A binder to this site on the bacterial DUF5618 domain-containing protein faces a mixed surface. Nonpolar side chains lie among charged groups and exposed loop backbone, and covering the former can deprive the latter of water. The design problem here was to fit a 69-residue helical minibinder to that surface. All structures were computed, and each change in binding reflects how a structure prediction model rated the variant's interface, not a measurement.

Target sequence: MTRRKTRKIPLTKEEAIAEAKRFLKNAKEILSRADVKYGKIYEDTKIVREAAGIAYLAALKAIDGYLLGKGTEPEKLPISINEYFKAVSKIPRNGKLLANLRVVYENLHIFAYYRGGVSVDMIKAGIKSVEEIIKMLE

Starting binder: DEARREAVRRFLNHMTASLEEAIYYVMEAPDFTRQDAIRELRNILDALEDYKDNGDPSGALQSLLAKPR

A model of the two together, with the target as the first chain:
Amino acid sequence: MTRRKTRKIPLTKEEAIAEAKRFLKNAKEILSRADVKYGKIYEDTKIVREAAGIAYLAALKAIDGYLLGKGTEPEKLPISINEYFKAVSKIPRNGKLLANLRVVYENLHIFAYYRGGVSVDMIKAGIKSVEEIIKMLE
Amino acid sequence: DEARREAVRRFLNHMTASLEEAIYYVMEAPDFTRQDAIRELRNILDALEDYKDNGDPSGALQSLLAKPR
């Protein structure tokens, strides 16, 4: 175990937001190579599941960044989606942020990652919501 | 009112996606059986009936998403 591994864990808002952007970019790159049928369906569930999981984590890292910037200790960051929803509900004027997190959870985490859903429109809506979350919190 | 319209939109988007996927698998997946199709269509129908009966698109969607595929 070296000290370089501890440097991979975001300790500041800036590090967490940079990691969120990197994860989102990676998810988009994966999806850009995915074959689509009828303009509506990704053919490869494994590719979609991978991209959706990465994009979902990007949204959570953006929320981590916001909380770190507000003084939350790393060990007190949320560890479940319910805790992330609760944390976001405490942010002033959180209506759009909560709506975007709901889409991210439903479309990327549940529909795509867990259930194997492959609807292009559903995945793109999820990706768009991750983009909005990062934009709101950076 | 905007929140209700968004909840309805999310529900309808999931119903549309589920139906599009079922159609795709019937057309393209040789290992997707008639019983698989019936199960998927039944789940969609159950969610629509839940929404129709209760007027709660978010609850109907949560119930659908909790079901195994």

Each design was made from, and compared with, the best so far, called the reference. Residues belong to the binder unless assigned to the target.

The first design carried Arg4Asp/Asn13Ser, both in helix 1. Arg4 had no persistent contact with the target, and Asn13 only grazed target Met122. Computed binding went up, and this design became the reference. Asp4 likewise found no partner and Ser13 kept the same marginal contact, so the contacts did not explain the gain.

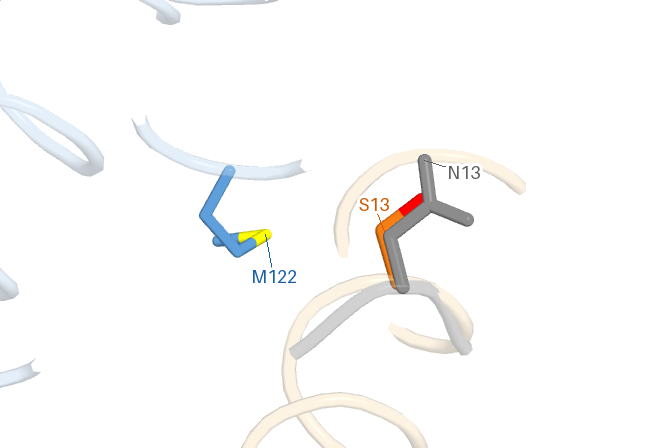
Asn13Ser beside target Met122, with the old side chain gray, the new one orange and target residues blue. Only one of the repeated predictions is pictured each time, with dashes for its possible hydrogen bonds; the description keeps to bonds found in a majority of the models.

Asp4Arg/Met27Leu restored arginine at the noncontacting position 4 and replaced a helix 1 methionine that rested against target Tyr38. The pair was predicted to be deleterious and was dropped. Neither new residue made steady contact. The lost packing, the reversed charge or both could have been responsible.

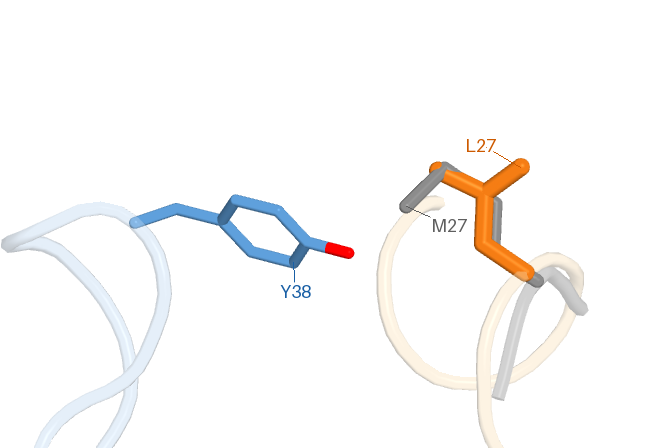
Met27Leu near target Tyr38.

In helix 3, Leu61Phe/Leu64Asn replaced leucines that brushed target Glu106 and Arg115, respectively. Computed binding fell sharply, and the reference stood. The model could not place this binder reliably. Added bulk or lost hydrophobicity may have disturbed the packing of helix 3.

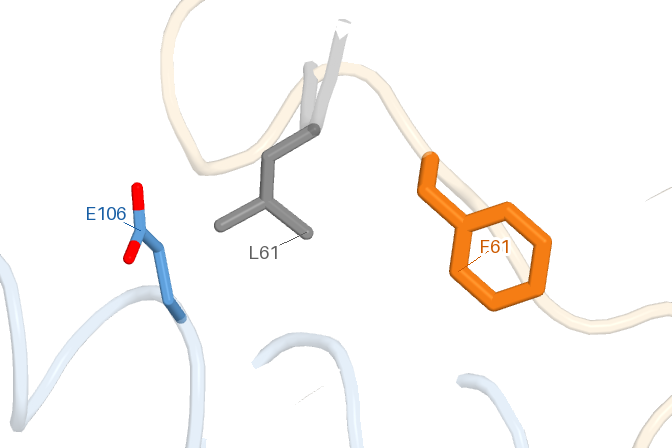
Leu61Phe overlaid on the reference pose, near target Glu106.

Tyr24Val/Lys67Tyr altered helix 1 and the C-terminal loop. Tyr24 lay against target Lys37, Tyr38 and Ile41, while the Lys67 backbone hydrogen-bonded to target Arg115. The mutations were predicted to be strongly deleterious and were discarded. No dependable complex emerged. Valine is short and favors helices poorly, so it plausibly failed to replace the ring, although Lys67Tyr may have contributed.

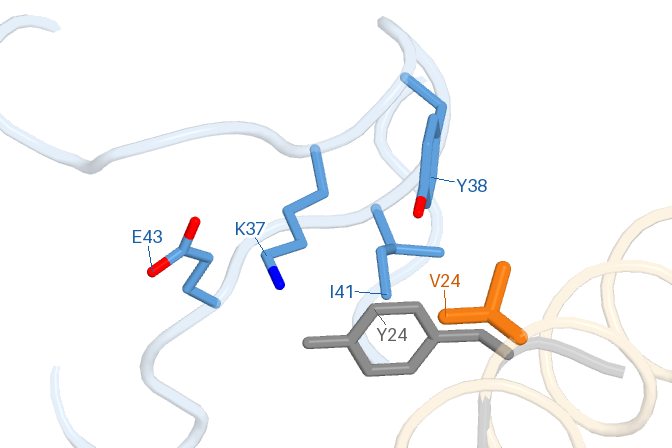
Tyr24Val with target Lys37, Tyr38, Ile41 and Glu43.

Leu61Asp/Arg69Gln changed the leucine bordering target Glu106 and the terminal arginine, which lay against target Arg115 despite their like charges and hydrogen-bonded to its backbone. A large drop in computed binding left the reference in place. The binding mode was uncertain. Aspartate near a glutamate, or the loss of the arginine's contacts, may have outweighed any relief of repulsion at the terminus.

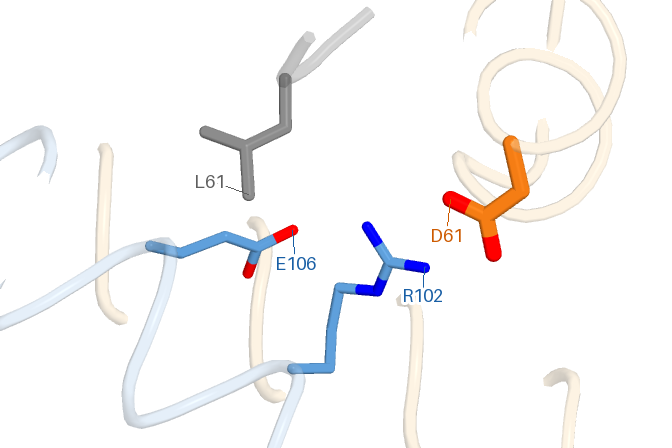
Leu61Asp overlaid on the reference pose, with target Arg102 and Glu106.

Glu20Lys/Glu21Lys reversed adjacent charges in helix 1. Glu20 formed a salt bridge with target Lys40. Glu21 fitted against target Phe111, Gly117 and Val118 and hydrogen-bonded to the backbone of target Val118 and Ser119. Computed binding went down steeply, and the design was set aside. No reliable pose was found. Lysine cannot accept hydrogen bonds from backbone amides as a carboxylate can, and it would repel target Lys40; either effect could have mattered.

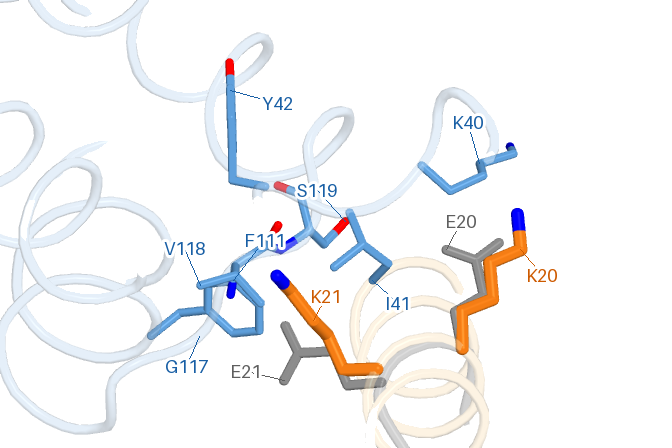
Glu20Lys/Glu21Lys overlaid on the reference pose, with target Lys40, Phe111 and Gly117 to Ser119.

Tyr24Gln/Leu65Ile replaced the ring lying on target Lys37, Tyr38 and Ile41, together with a helix 3 leucine that contacted target Glu106 and Ile110 and hydrogen-bonded through its backbone to target Arg115. The prediction was strongly deleterious, and neither mutation was kept. The binder had no well-defined placement. As with valine, the result suggested a need for the ring at position 24, though neither design isolated it.

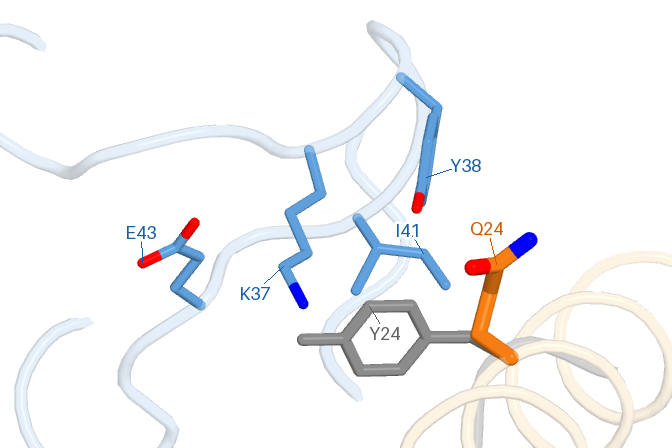
Tyr24Gln with target Lys37, Tyr38, Ile41 and Glu43.

Next came His14Asn/Glu28Asp/Asp31Glu. In helix 1, His14 sat among target Glu106, Phe111 and Met122 and hydrogen-bonded to target Asn107, while Glu28 hydrogen-bonded to target Tyr38. Loop residue Asp31 had no steady partner. Computed binding dropped greatly, so the reference was retained. The complex could not be modelled with confidence, but the smaller side chains at 14 and 28 may have fallen short of their partners.

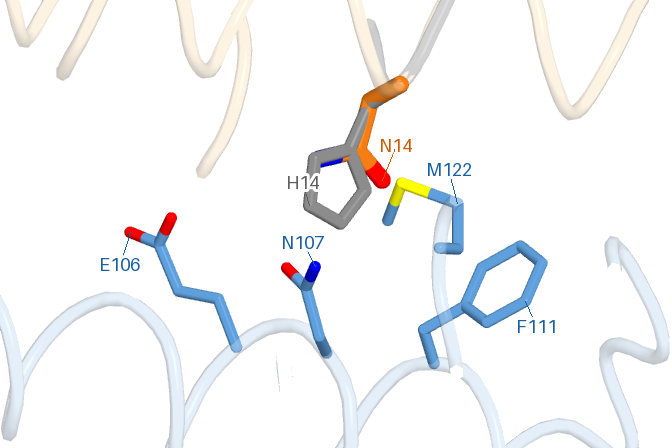
His14Asn among target Glu106, Asn107, Phe111 and Met122.

Glu21Gln/Leu61Ile neutralized the glutamate bonded to the backbone of target Val118 and Ser119 and reshaped the leucine grazing target Glu106. Computed binding went down, and the pair was not adopted. Gln21 preserved the glutamate's contacts and Ile61 packed against target Glu106, but His14 lost its packing with target Phe111. That loss, or weaker hydrogen bonds from a neutral amide, could account for the decline.

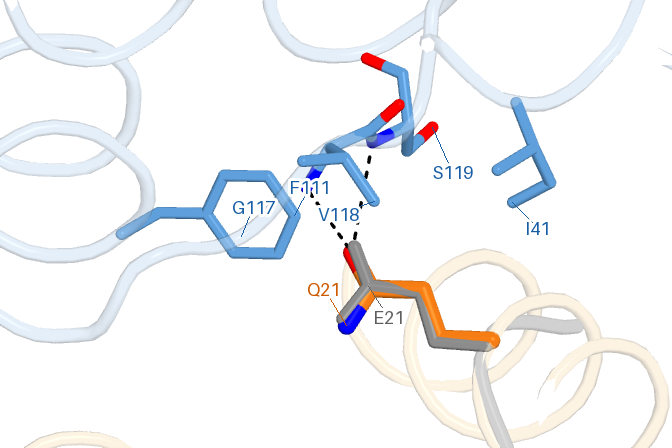
Glu21Gln with target Ile41, Phe111 and Gly117 to Ser119.

Glu6Ala/Met27Ala/Asn43Asp shortened the methionine resting on target Tyr38 and changed residues in helices 1 and 2 that had no lasting target contact. The combination was predicted to be beneficial and became the reference. None of the new residues engaged the target steadily, leaving the gain unexplained. The methionine's packing appeared dispensable here, which made its loss a weaker explanation for the Asp4Arg/Met27Leu result.

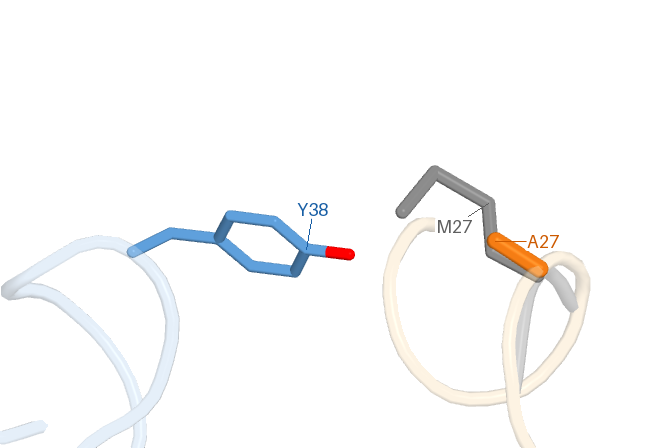
Met27Ala near target Tyr38.

Glu20Tyr/Glu28Phe put aromatic rings on helix 1. In this reference Glu20 only skimmed target Lys40, Ile41 and Ser119, and Glu28 hydrogen-bonded to target Tyr38. Computed binding fell far below that of the reference, which was kept. Tyr20 packed against target Lys40 and Ile41, and Phe28 against target Tyr38. The new packing apparently did not repay the loss of a hydrogen bond and of negative charge beside a lysine-bearing loop.

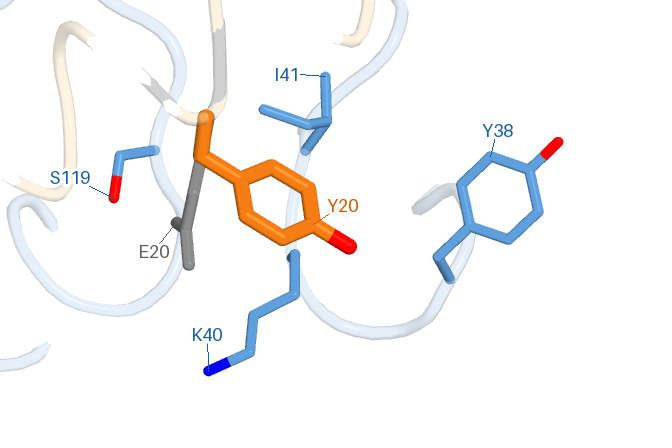
Glu20Tyr with target Tyr38, Lys40, Ile41 and Ser119.

Ala17Leu/Glu21Gln enlarged a helix 1 alanine nestled against target Phe111 and Met122 and neutralized the glutamate at target Val118 and Ser119. This design was predicted to be highly deleterious and was abandoned. It gave no credible pose. Because Gln21 had earlier allowed a defined complex, crowding by Leu17 was the likelier cause, though it was not tested alone.

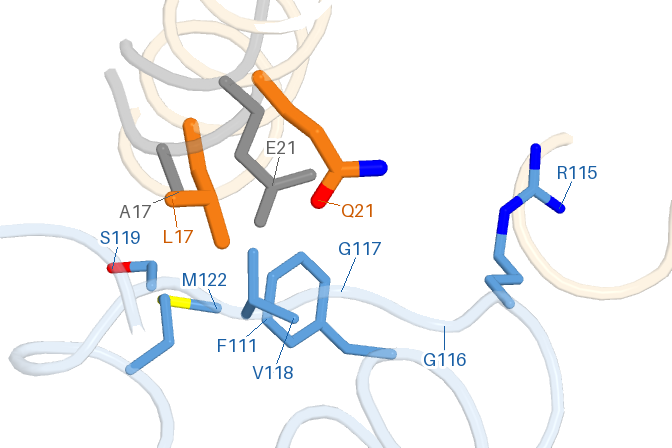
Ala17Leu/Glu21Gln with target Phe111, Arg115 to Ser119 and Met122.

Thr16Val/Leu64Phe changed a helix 1 threonine without steady target contact and a leucine whose backbone now hydrogen-bonded to target Arg115. Computed binding rose, and both mutations entered the reference. Val16 made no regular contact, and Phe64 touched target Arg115 only lightly. The contacts offered no explanation, although better packing within the binder was possible.

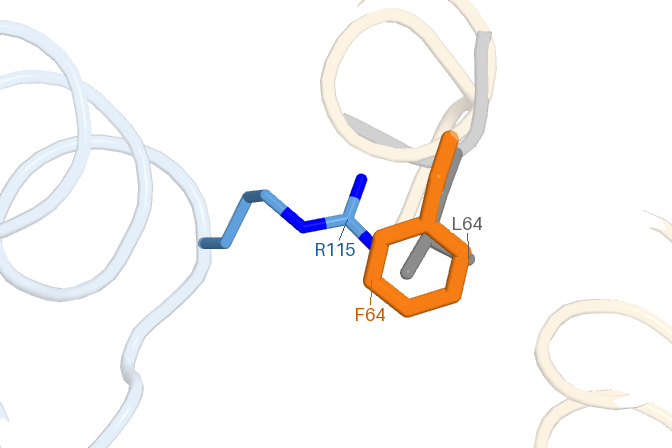
Leu64Phe beside target Arg115.

Glu21Arg/Tyr25His replaced the glutamate held against target Phe111 and Gly117 to Ser119, and a helix 1 tyrosine in glancing contact with target Thr45, Gly116 and Val118. The predicted effect was severely deleterious, and the reference was unchanged. The model settled on no trustworthy arrangement. Arginine, like lysine, probably suited the backbone site poorly because it donates hydrogen bonds rather than accepting them; the part played by His25 was unresolved.

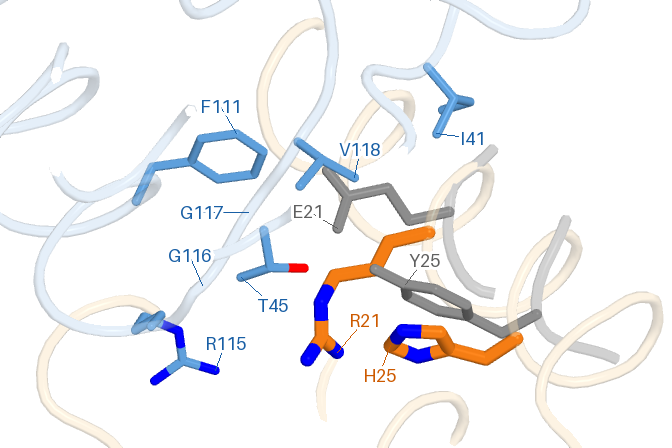
Glu21Arg/Tyr25His with target Ile41, Thr45, Phe111 and Arg115 to Val118.

In Arg10Glu/Leu65Phe, the original helix 1 arginine lay against the like-charged target Arg102 and formed a salt bridge with target Glu106, while Leu65 contacted target Glu106, Ile110 and Arg115. Computed binding declined, and the design was passed over. Phe65 kept the backbone hydrogen bond and extended its packing to target Phe111 and Arg115. Ser13 and Leu61 gained packing with target Met122 and Glu106, respectively, whereas His14 and Arg69 lost theirs with target Glu106 and Arg115. Glu10 now faced target Glu106, and this repulsion may have outweighed the gains.

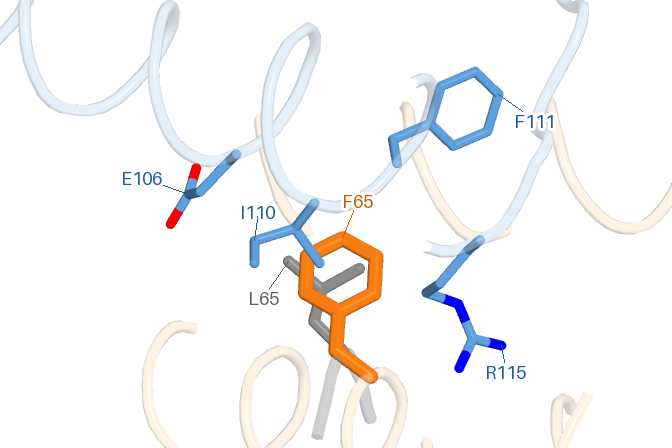
Leu65Phe with target Glu106, Ile110, Phe111 and Arg115.

Ala17Glu/Glu28Arg/Leu65Phe changed the alanine against target Phe111 and Met122, the glutamate now paired with target Lys37 as well as Tyr38, and the leucine on target Glu106 and Ile110. Computed binding went down by a wide margin, and the mutations were rejected. No reliable complex was obtained. Since Phe65 had previously permitted one, a buried charge at 17 or repulsion between Arg28 and target Lys37 seemed more likely causes.

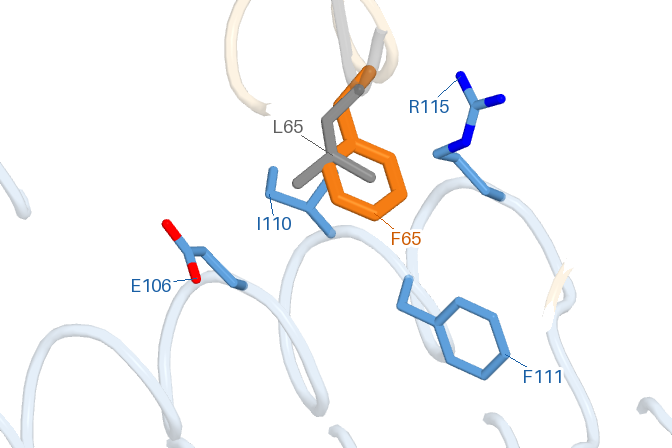
Leu65Phe overlaid on the reference pose, with target Glu106, Ile110, Phe111 and Arg115.

The best design overall carried Arg4Asp/Glu6Ala/Asn13Ser/Thr16Val/Met27Ala/Asn43Asp/Leu64Phe. Its computed binding was far above that of the start, and its interface was predicted with confidence. All the retained mutations lay at the edge of the interface or away from it.

Final binder: DEADRAAVRRFLSHMVASLEEAIYYVAEAPDFTRQDAIRELRDILDALEDYKDNGDPSGALQSFLAKPR

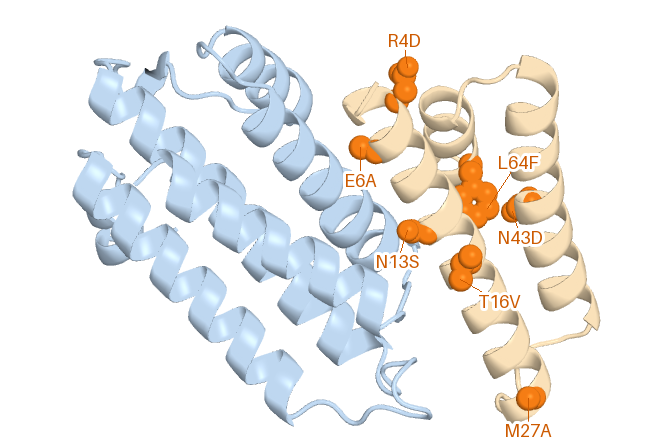
The final complex, with the target pale blue, the binder pale orange and side chains that differ from the start as orange spheres.

For this target, the predictions favor an interface carried mainly by helix 1, although each preference is inferred from combined mutations. That helix presents a positive Arg10 to target Glu106, a hydrogen-bonding His14 to target Asn107 and a small, nonpolar Ala17 to target Phe111 and Met122. Farther along, it offers the Glu21 carboxylate to the backbone of target Val118 and Ser119, and an aromatic Tyr24 and acidic Glu28 to target Lys37 and Tyr38. A nonpolar Leu65 covers target Ile110, while the binder's C-terminal segment hydrogen-bonds to target Arg115. The predictions disfavor bulk or charge at 17, positive charge at 20, 21 or 28, loss of the ring at 24, replacement of Leu61, and trading matched polar contacts for extra aromatic packing.